# A nanobody against an ArsR/SmtB family transcription factor

The starting design is a 124-residue nanobody that sits across helices and loops of an ArsR/SmtB family transcription factor from Alphaproteobacteria. All structures and binding effects described here are computed, and none is measured.

Target, possibly one domain of the protein: MLNEAEILTVLTALSQETRLRIVRTLVSAFPEGIPAGRLARSVGRSPPTLTFHLRVLEQAGLVQSRREAQSIIYTAMPERLTSLGTGLMEGCCGGRPEFCSPGEPERDIHTVASVRCGTEAGS

Starting binder, numbered sequentially like the target: QVQLVESGGGLVQAGGSLTLSCVASGRISSDYIVGWFRQAPGKEREFVAAILLSGGDTNYADSVKGRFTISRDDAKNTVYLQMNSLKPEETAVYYCAAVDEDSDGTHWLDWEYWGQGTQVTVSS

Modelled complex:
């Protein structure tokens, strides 16, 4: 679970056009990742510009890198994004999880609602 | 075209502080990243710190994080590197560099503009 300072760090890292593009591109290539040069071309930025933004994203835990031969491969960290969403949705939308997940209606709504938001007897 | 001029280098005792300045002239705008690199004798040039002029986001090398601070004064077109708690191994020529954040094709592998460098010597 992300604390408030960690949430602010992740939000700050995502609050920039180039960094948002990087994250979306790397999420779409998960889990294989993308070599740095190809990522620069895909995002439309020079390598130094890309490197600047990747360092901000790495410090926020949103991406990681690994060396393969002579290439650096960047990979998204989707668990960090999931943790952000969980942290922002603390309180389960007032016990109404359907308001927080309108895009995926599931027929077994009682199971999903009970697991995610715990329908406490306090209503 | 951008020209970068560093100043503020010199001799300082270990544990001391020094502030470097990089004055930019020419067509520099808020969409540039300005950074500092250093090169010790016999070693490769290494990244120290950088700032995105739009928004002020910063980056630091792990070895200097918490001791060095990069900042800017837009009215003077100047980027500063405040170096505290200096160590003898930080003796190097320090270079200012700049790259357009929107650059997408001309300089794939390196920063576009470089200053001439300023010598920092940290004695023990």
């Amino acid at each position: 679970m992300l604390n408030e300072a960690e949430i602010l760090t992740v939000l700050t890292a995502l609050s920039q056009e180039t960094r948002l593009r990087i994250v979306r591109t790397l999420v779409s290539a998960f889990p294989e990742g993308i070599p740095a040069g190809r990522l620069a071309r895909s995002v439309g930025r020079s390598p130094p510009t890309l490197t600047f933004h990747l360092r901000v994203l790495e410090q926020a835990g949103l991406v990681q890198s690994r060396r393969e031969a002579q290439s650096i491969i960047y990979t998204a960290m989707p668990e960090r994004l999931t943790s952000l969403g969980t942290g922002l949705m603390e309180g389960c939308c007032g016990g109404r999880p359907e308001f927080c997940s309108p895009g995926e209606p599931e027929r077994d709504i009682h199971t999903v609602a009970s697991v995610r938001c715990g329908t406490e007897a306090g209503s | 075209q951008v020209q970068l001029v560093e100043s503020g280098g010199g001799l300082v005792q270990a544990g001391g502080s020094l502030t470097l300045s990089c004055v930019a002239s020419g067509r520099i705008s808020s969409d540039y990243i300005v950074g500092w690199f250093r090169q010790a004798p016999g070693k490769e040039r290494e990244f120290v710190a950088a700032i995105l002029l739009s928004g002020g986001d910063t980056n630091y090398a792990d070895s200097v994080k918490g001791r060095f601070t990069i900042s800017r004064d837009d009215a003077k077109n100047t980027v500063y590197l405040q170096m505290n708690s200096l160590k003898p191994e930080e003796t190097a020529v320090y270079y200012c560099a700049a790259v357009d954040e929107d650059s997408d094709g001309t300089h794939w592998l390196d920063w576009e503009y470089w200053g001439q460098g300023t010598q920092v010597t940290v004695s023990s």

Binder I33 in CDR1 and A50, L52, D57 and N59 in CDR2 gather around target F52, while binder framework residue F47 lies against target R55. In CDR3, V99 and W111 rest on target P48, and E101 hydrogen-bonds to target Q16, T18 and H53 and forms a salt bridge with R45. Each variant is compared with its parent, the best design so far.

## L to R at position 52

Does arginine here reduce the binder's affinity? Yes, predicted affinity falls sharply, and the parent stays. Binder L52 packs on target F52, whereas the variant has no reliable pose. A long, charged side chain probably suits that aromatic surface less well than leucine does.

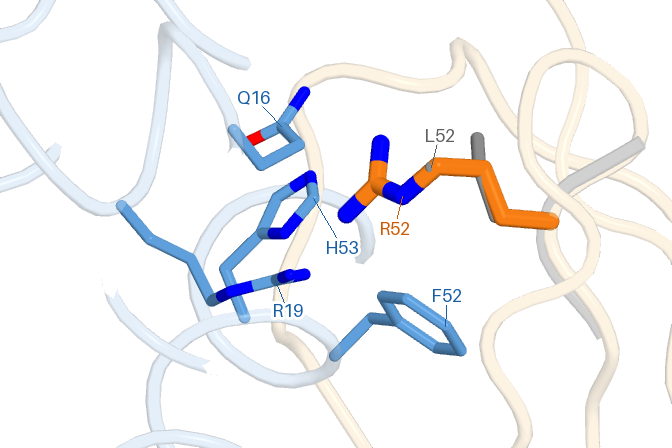
L to R at position 52 is overlaid on the parent's pose near target Q16, R19, F52 and H53, with the old side chain gray, the new one orange and target residues blue. Here and below, any dashes link polar atoms that lie close in one sampled model; only those that persist from model to model count as bonds in the text.

## I to K at position 33 and S to Y at position 103

Do these changes make the binder stick better? No, predicted binding is much worse, so both are dropped. Binder I33 packs on target T49 and F52, and the backbone of binder S103 hydrogen-bonds to that of target S46. The variant cannot be placed with confidence, and either the added charge or the bulky ring could be responsible.

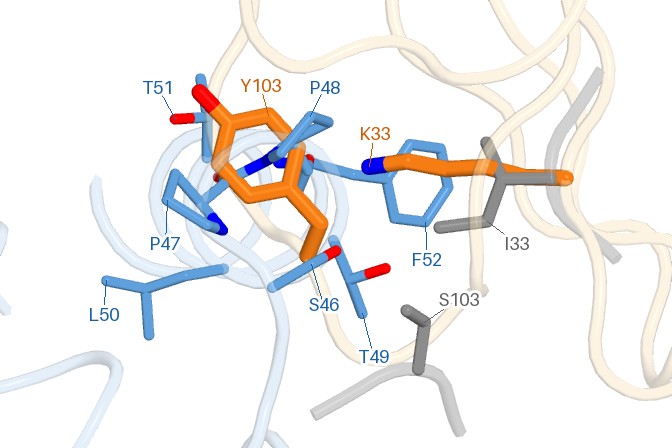
I to K at position 33 and S to Y at position 103 are overlaid on the parent's pose beside target S46 through F52.

## I to V at position 33 and L to F at position 109

Is complex formation favoured or disfavoured by this pair? It is strongly disfavoured in the prediction, and the parent remains. Valine offers less surface than binder I33 to target T49 and F52, while phenylalanine enlarges a CDR3 residue that only grazes target P47. Without a dependable pose, the cause stays open.

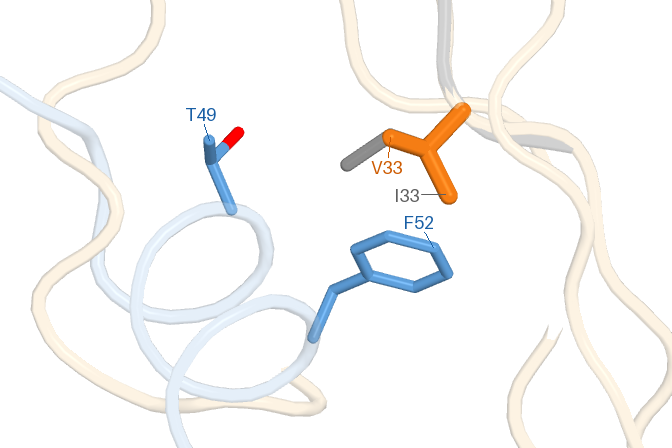
I to V at position 33 is overlaid on the parent's pose near target T49 and F52.

## I to Q at position 33 and L to Y at position 52

Are these changes a gain, a loss or a wash? They are a large predicted loss and are discarded. Both replace aliphatic side chains on target F52, one with a polar amide and one with a larger ring. Disturbed packing is plausible, though the variant's placement is uncertain.

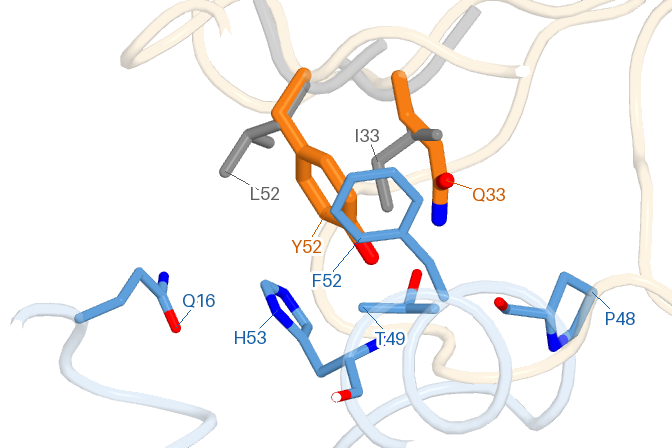
I to Q at position 33 and L to Y at position 52 are overlaid on the parent's pose near target Q16, P48, T49, F52 and H53.

## A to I at position 50 and L to Y at position 52

Does this combination strengthen or weaken the complex? It is predicted to weaken it, so the parent holds. Binder A50 and L52 both lie against target F52, and enlarging them may crowd its ring. No trustworthy pose emerges to confirm this.

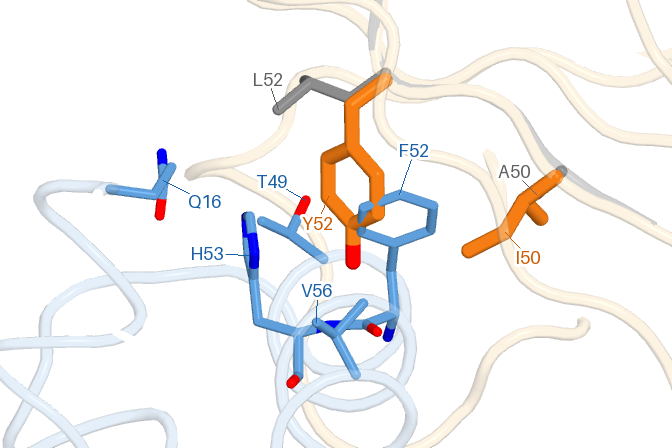
A to I at position 50 and L to Y at position 52 are overlaid on the parent's pose near target Q16, T49, F52, H53 and V56.

## I to P at position 51 and D to Y at position 102

Do proline and tyrosine reduce affinity? Yes, the computed drop is steep, and neither is kept. Binder I51 only brushes target F52, but proline could distort the CDR2 backbone. Tyrosine cannot make binder D102's salt bridge to target R45. The pose is unresolved, and the two effects cannot be separated.

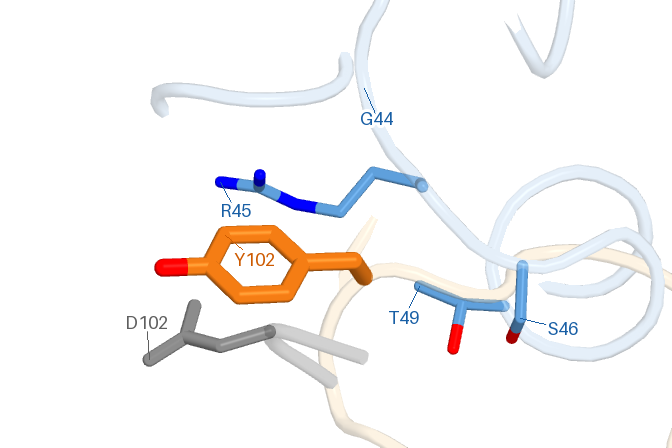
D to Y at position 102 is overlaid on the parent's pose near target G44, R45, S46 and T49.

## L to I at position 52 and D to W at position 104

Does the binder hold on better with these two? No, modelled binding is far worse, and the parent stays. Isoleucine shifts the branch point of a side chain that packs on target F52. Tryptophan adds bulk where binder D104 skims target G44, R45 and S46. Either might spoil the fit, but no convincing pose shows how.

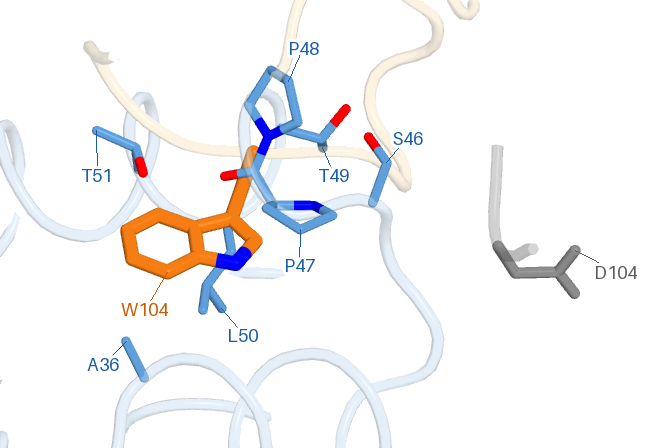
D to W at position 104 is overlaid on the parent's pose near target A36 and S46 through T51.

## I to V at position 33 and S to R at position 103

Do valine and arginine favour or disfavour the complex? They are predicted to disfavour it heavily and are set aside. Binder position 33 again shrinks beside target T49 and F52, while a long cation enters at the backbone pairing with target S46. The pose is unreliable, and valine, never tested alone, cannot be singled out.

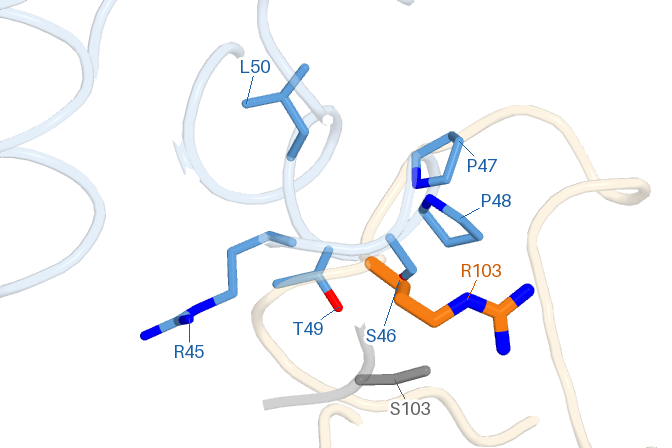
S to R at position 103 is overlaid on the parent's pose near target R45 through L50.

## D to N at position 57 and N to F at position 59

Is this CDR2 pair a gain, a loss or a wash? It is a predicted loss, leaving the parent in place. Asparagine removes the charge behind binder D57's salt bridge to target R19. Phenylalanine adds bulk where binder N59 packs on target F52 and R55 and hydrogen-bonds to the F52 backbone. Either could matter, and the new contacts are uncertain.

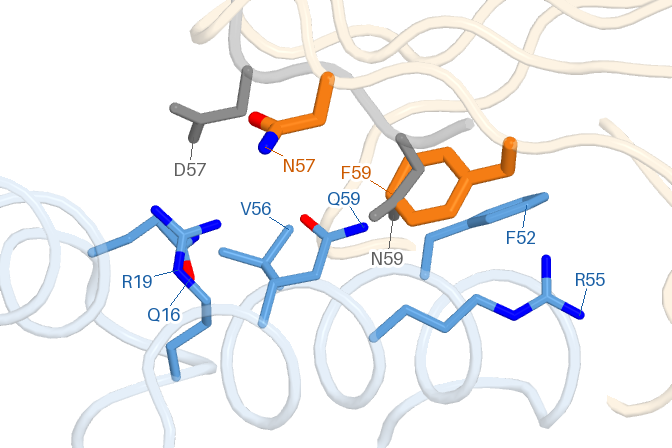
D to N at position 57 and N to F at position 59 are shown with target Q16, R19, F52, R55, V56 and Q59.

## D to N at position 100 and S to K at position 103

Do these CDR3 changes strengthen or weaken the complex? They weaken it greatly in the prediction, so neither survives. Binder D100 and S103 hydrogen-bond through their backbones to target T49 and S46, respectively. The new residues could in principle do the same, so the old contacts do not explain the result, and the variant offers no firm pose.

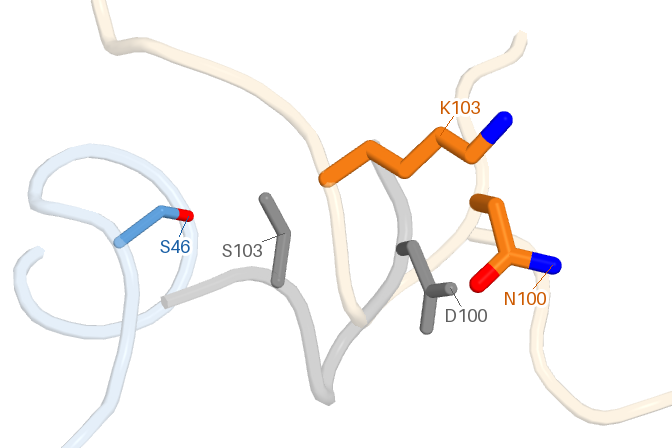
D to N at position 100 and S to K at position 103 are shown with target S46.

## G to D at position 105

Does aspartate here reduce affinity? No, predicted affinity rises greatly, and this variant becomes the parent. Binder G105 has no steady target contact, and D105 only grazes target S46 and P47. However, binder T106 now packs on target A40, R41 and G44, while binder W108 leaves target P47. Replacing flexible glycine may settle CDR3 into a better-fitting shape.

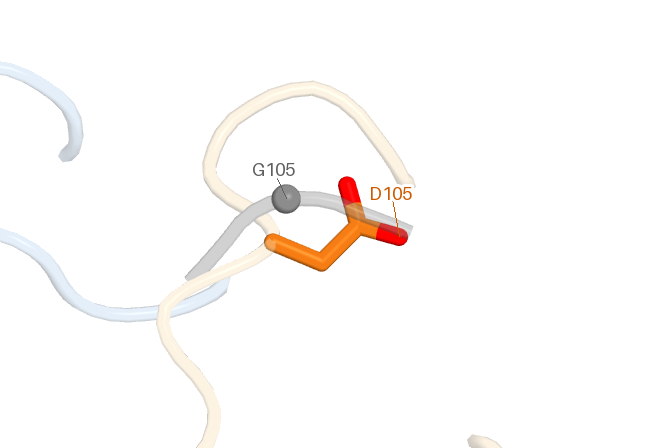
G to D at position 105 is shown, with no target residue close enough to draw.

## D to K at position 102 and S to N at position 103

Does this pair make the binder stick better? Yes, predicted binding improves, and both changes carry forward. In this parent, binder D102 scarcely reaches target R45. Lysine forms a salt bridge with target E17, although it also sits near the like-charged R45. Binder N103 keeps the backbone bond to target S46 and adds packing there. Binder D100 regains its backbone bond to target T49, and binder E101 packs on target H53. Either change could drive the improvement.

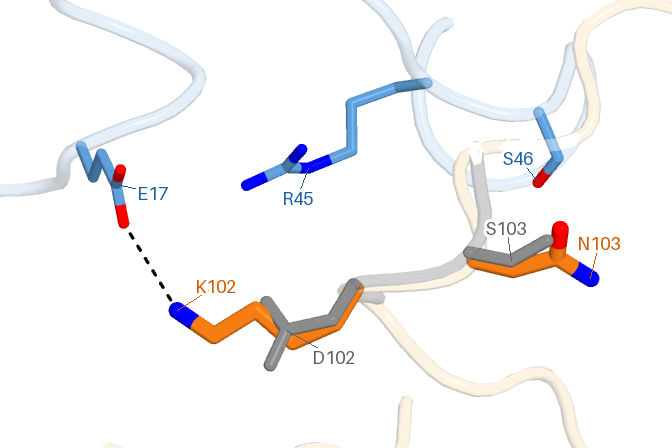
D to K at position 102 and S to N at position 103 are shown with target E17, R45 and S46.

## D to S at position 104 and L to Q at position 109

Is complex formation favoured or disfavoured here? Neither, as predicted binding holds about steady, and the parent is retained. Binder S104 skims target G44, R45 and S46 just as aspartate does, and binder Q109 packs on target P47 as leucine does in this parent. Both positions seem to accept these neutral, polar side chains.

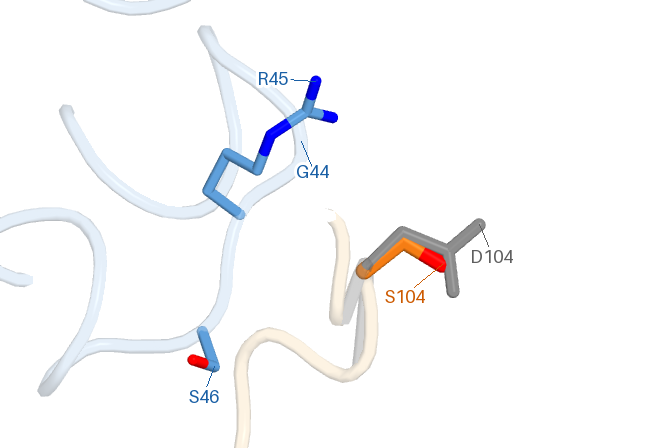
D to S at position 104 is shown with target G44, R45 and S46.

## N to A at position 59 and L to D at position 109

Are alanine and aspartate a gain, a loss or a wash? They are a predicted gain and give us a new parent. Binder A59 keeps the packing on target F52 and R55, and binder D109 keeps that on target P47. The backbones of binder T58 and Y60 now hydrogen-bond to target Q59, and binder D57 packs on target R19. Small, nonpolar alanine may let CDR2 settle closer, though aspartate could also contribute.

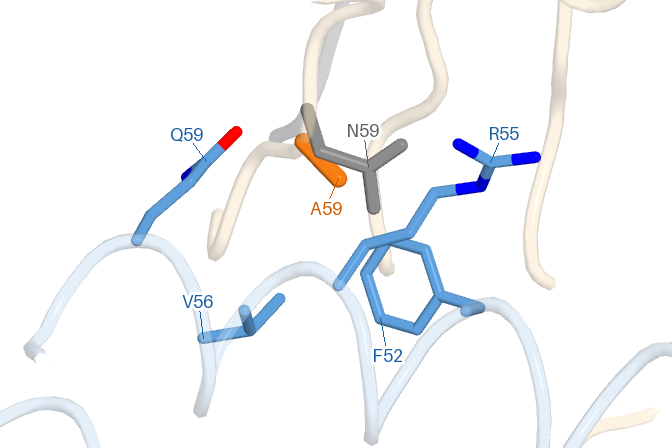
N to A at position 59 is shown with target F52, R55, V56 and Q59.

## L to D at position 52 and A to S at position 59

Do these changes strengthen or weaken the complex? They are predicted to weaken it severely, and the parent stands. Binder D52 still meets target F52 but loses leucine's contact with target Q16. Binder S59 keeps target R55 but loses F52. Binder D57 no longer packs on target R19, and binder K102 moves away from target E17 and R45. Added polarity beside the aromatic ring probably loosens the interface, though neither change is isolated.

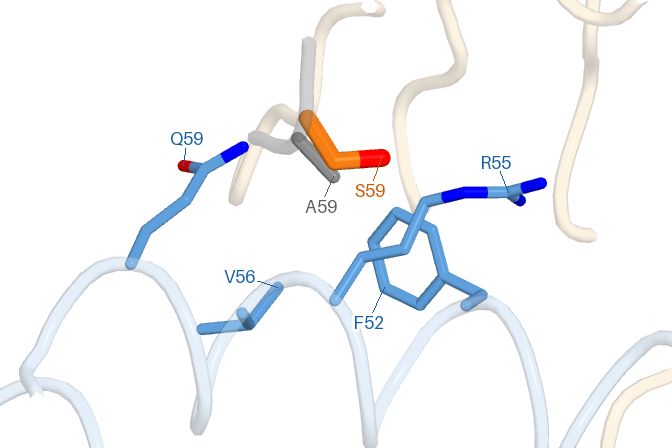
A to S at position 59 is shown with target F52, R55, V56 and Q59.

## What this target wants

The best design carries A59, K102, N103, D105 and D109. Its interface is modelled with confidence, and its predicted binding is far better than the starting design's.

Final binder: QVQLVESGGGLVQAGGSLTLSCVASGRISSDYIVGWFRQAPGKEREFVAAILLSGGDTAYADSVKGRFTISRDDAKNTVYLQMNSLKPEETAVYYCAAVDEKNDDTHWDDWEYWGQGTQVTVSS

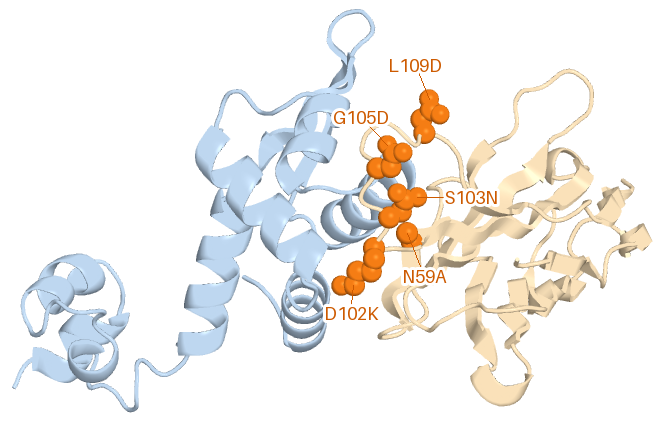
The final complex shows the target in pale blue, the binder in pale orange and the side chains that differ from the start as orange spheres.

The predictions favour a compact, nonpolar cradle for target F52, built from binder I33, A50, L52 and A59. Beside it, they favour an acid at binder position 57 for target R19, and CDR2 close enough for backbone bonds to target Q59. Binder E101, V99 and W111 keep their polar and packing roles from start to finish, although no variant tests them.

In CDR3, the clearest predicted benefit comes from aspartate replacing glycine at position 105, which brings binder T106 against the target. Lysine at 102, reaching target E17, is favoured together with a modest polar side chain at 103 against target S46. Positions 104 and 109 appear to tolerate polar residues.

The predictions argue against added bulk or charge in the cradle, proline at binder position 51, long or aromatic side chains at 103, and aromatic ones at 102, 104 and 109. Only arginine at 52 loses on its own, so the other warnings, drawn from paired changes, remain tentative.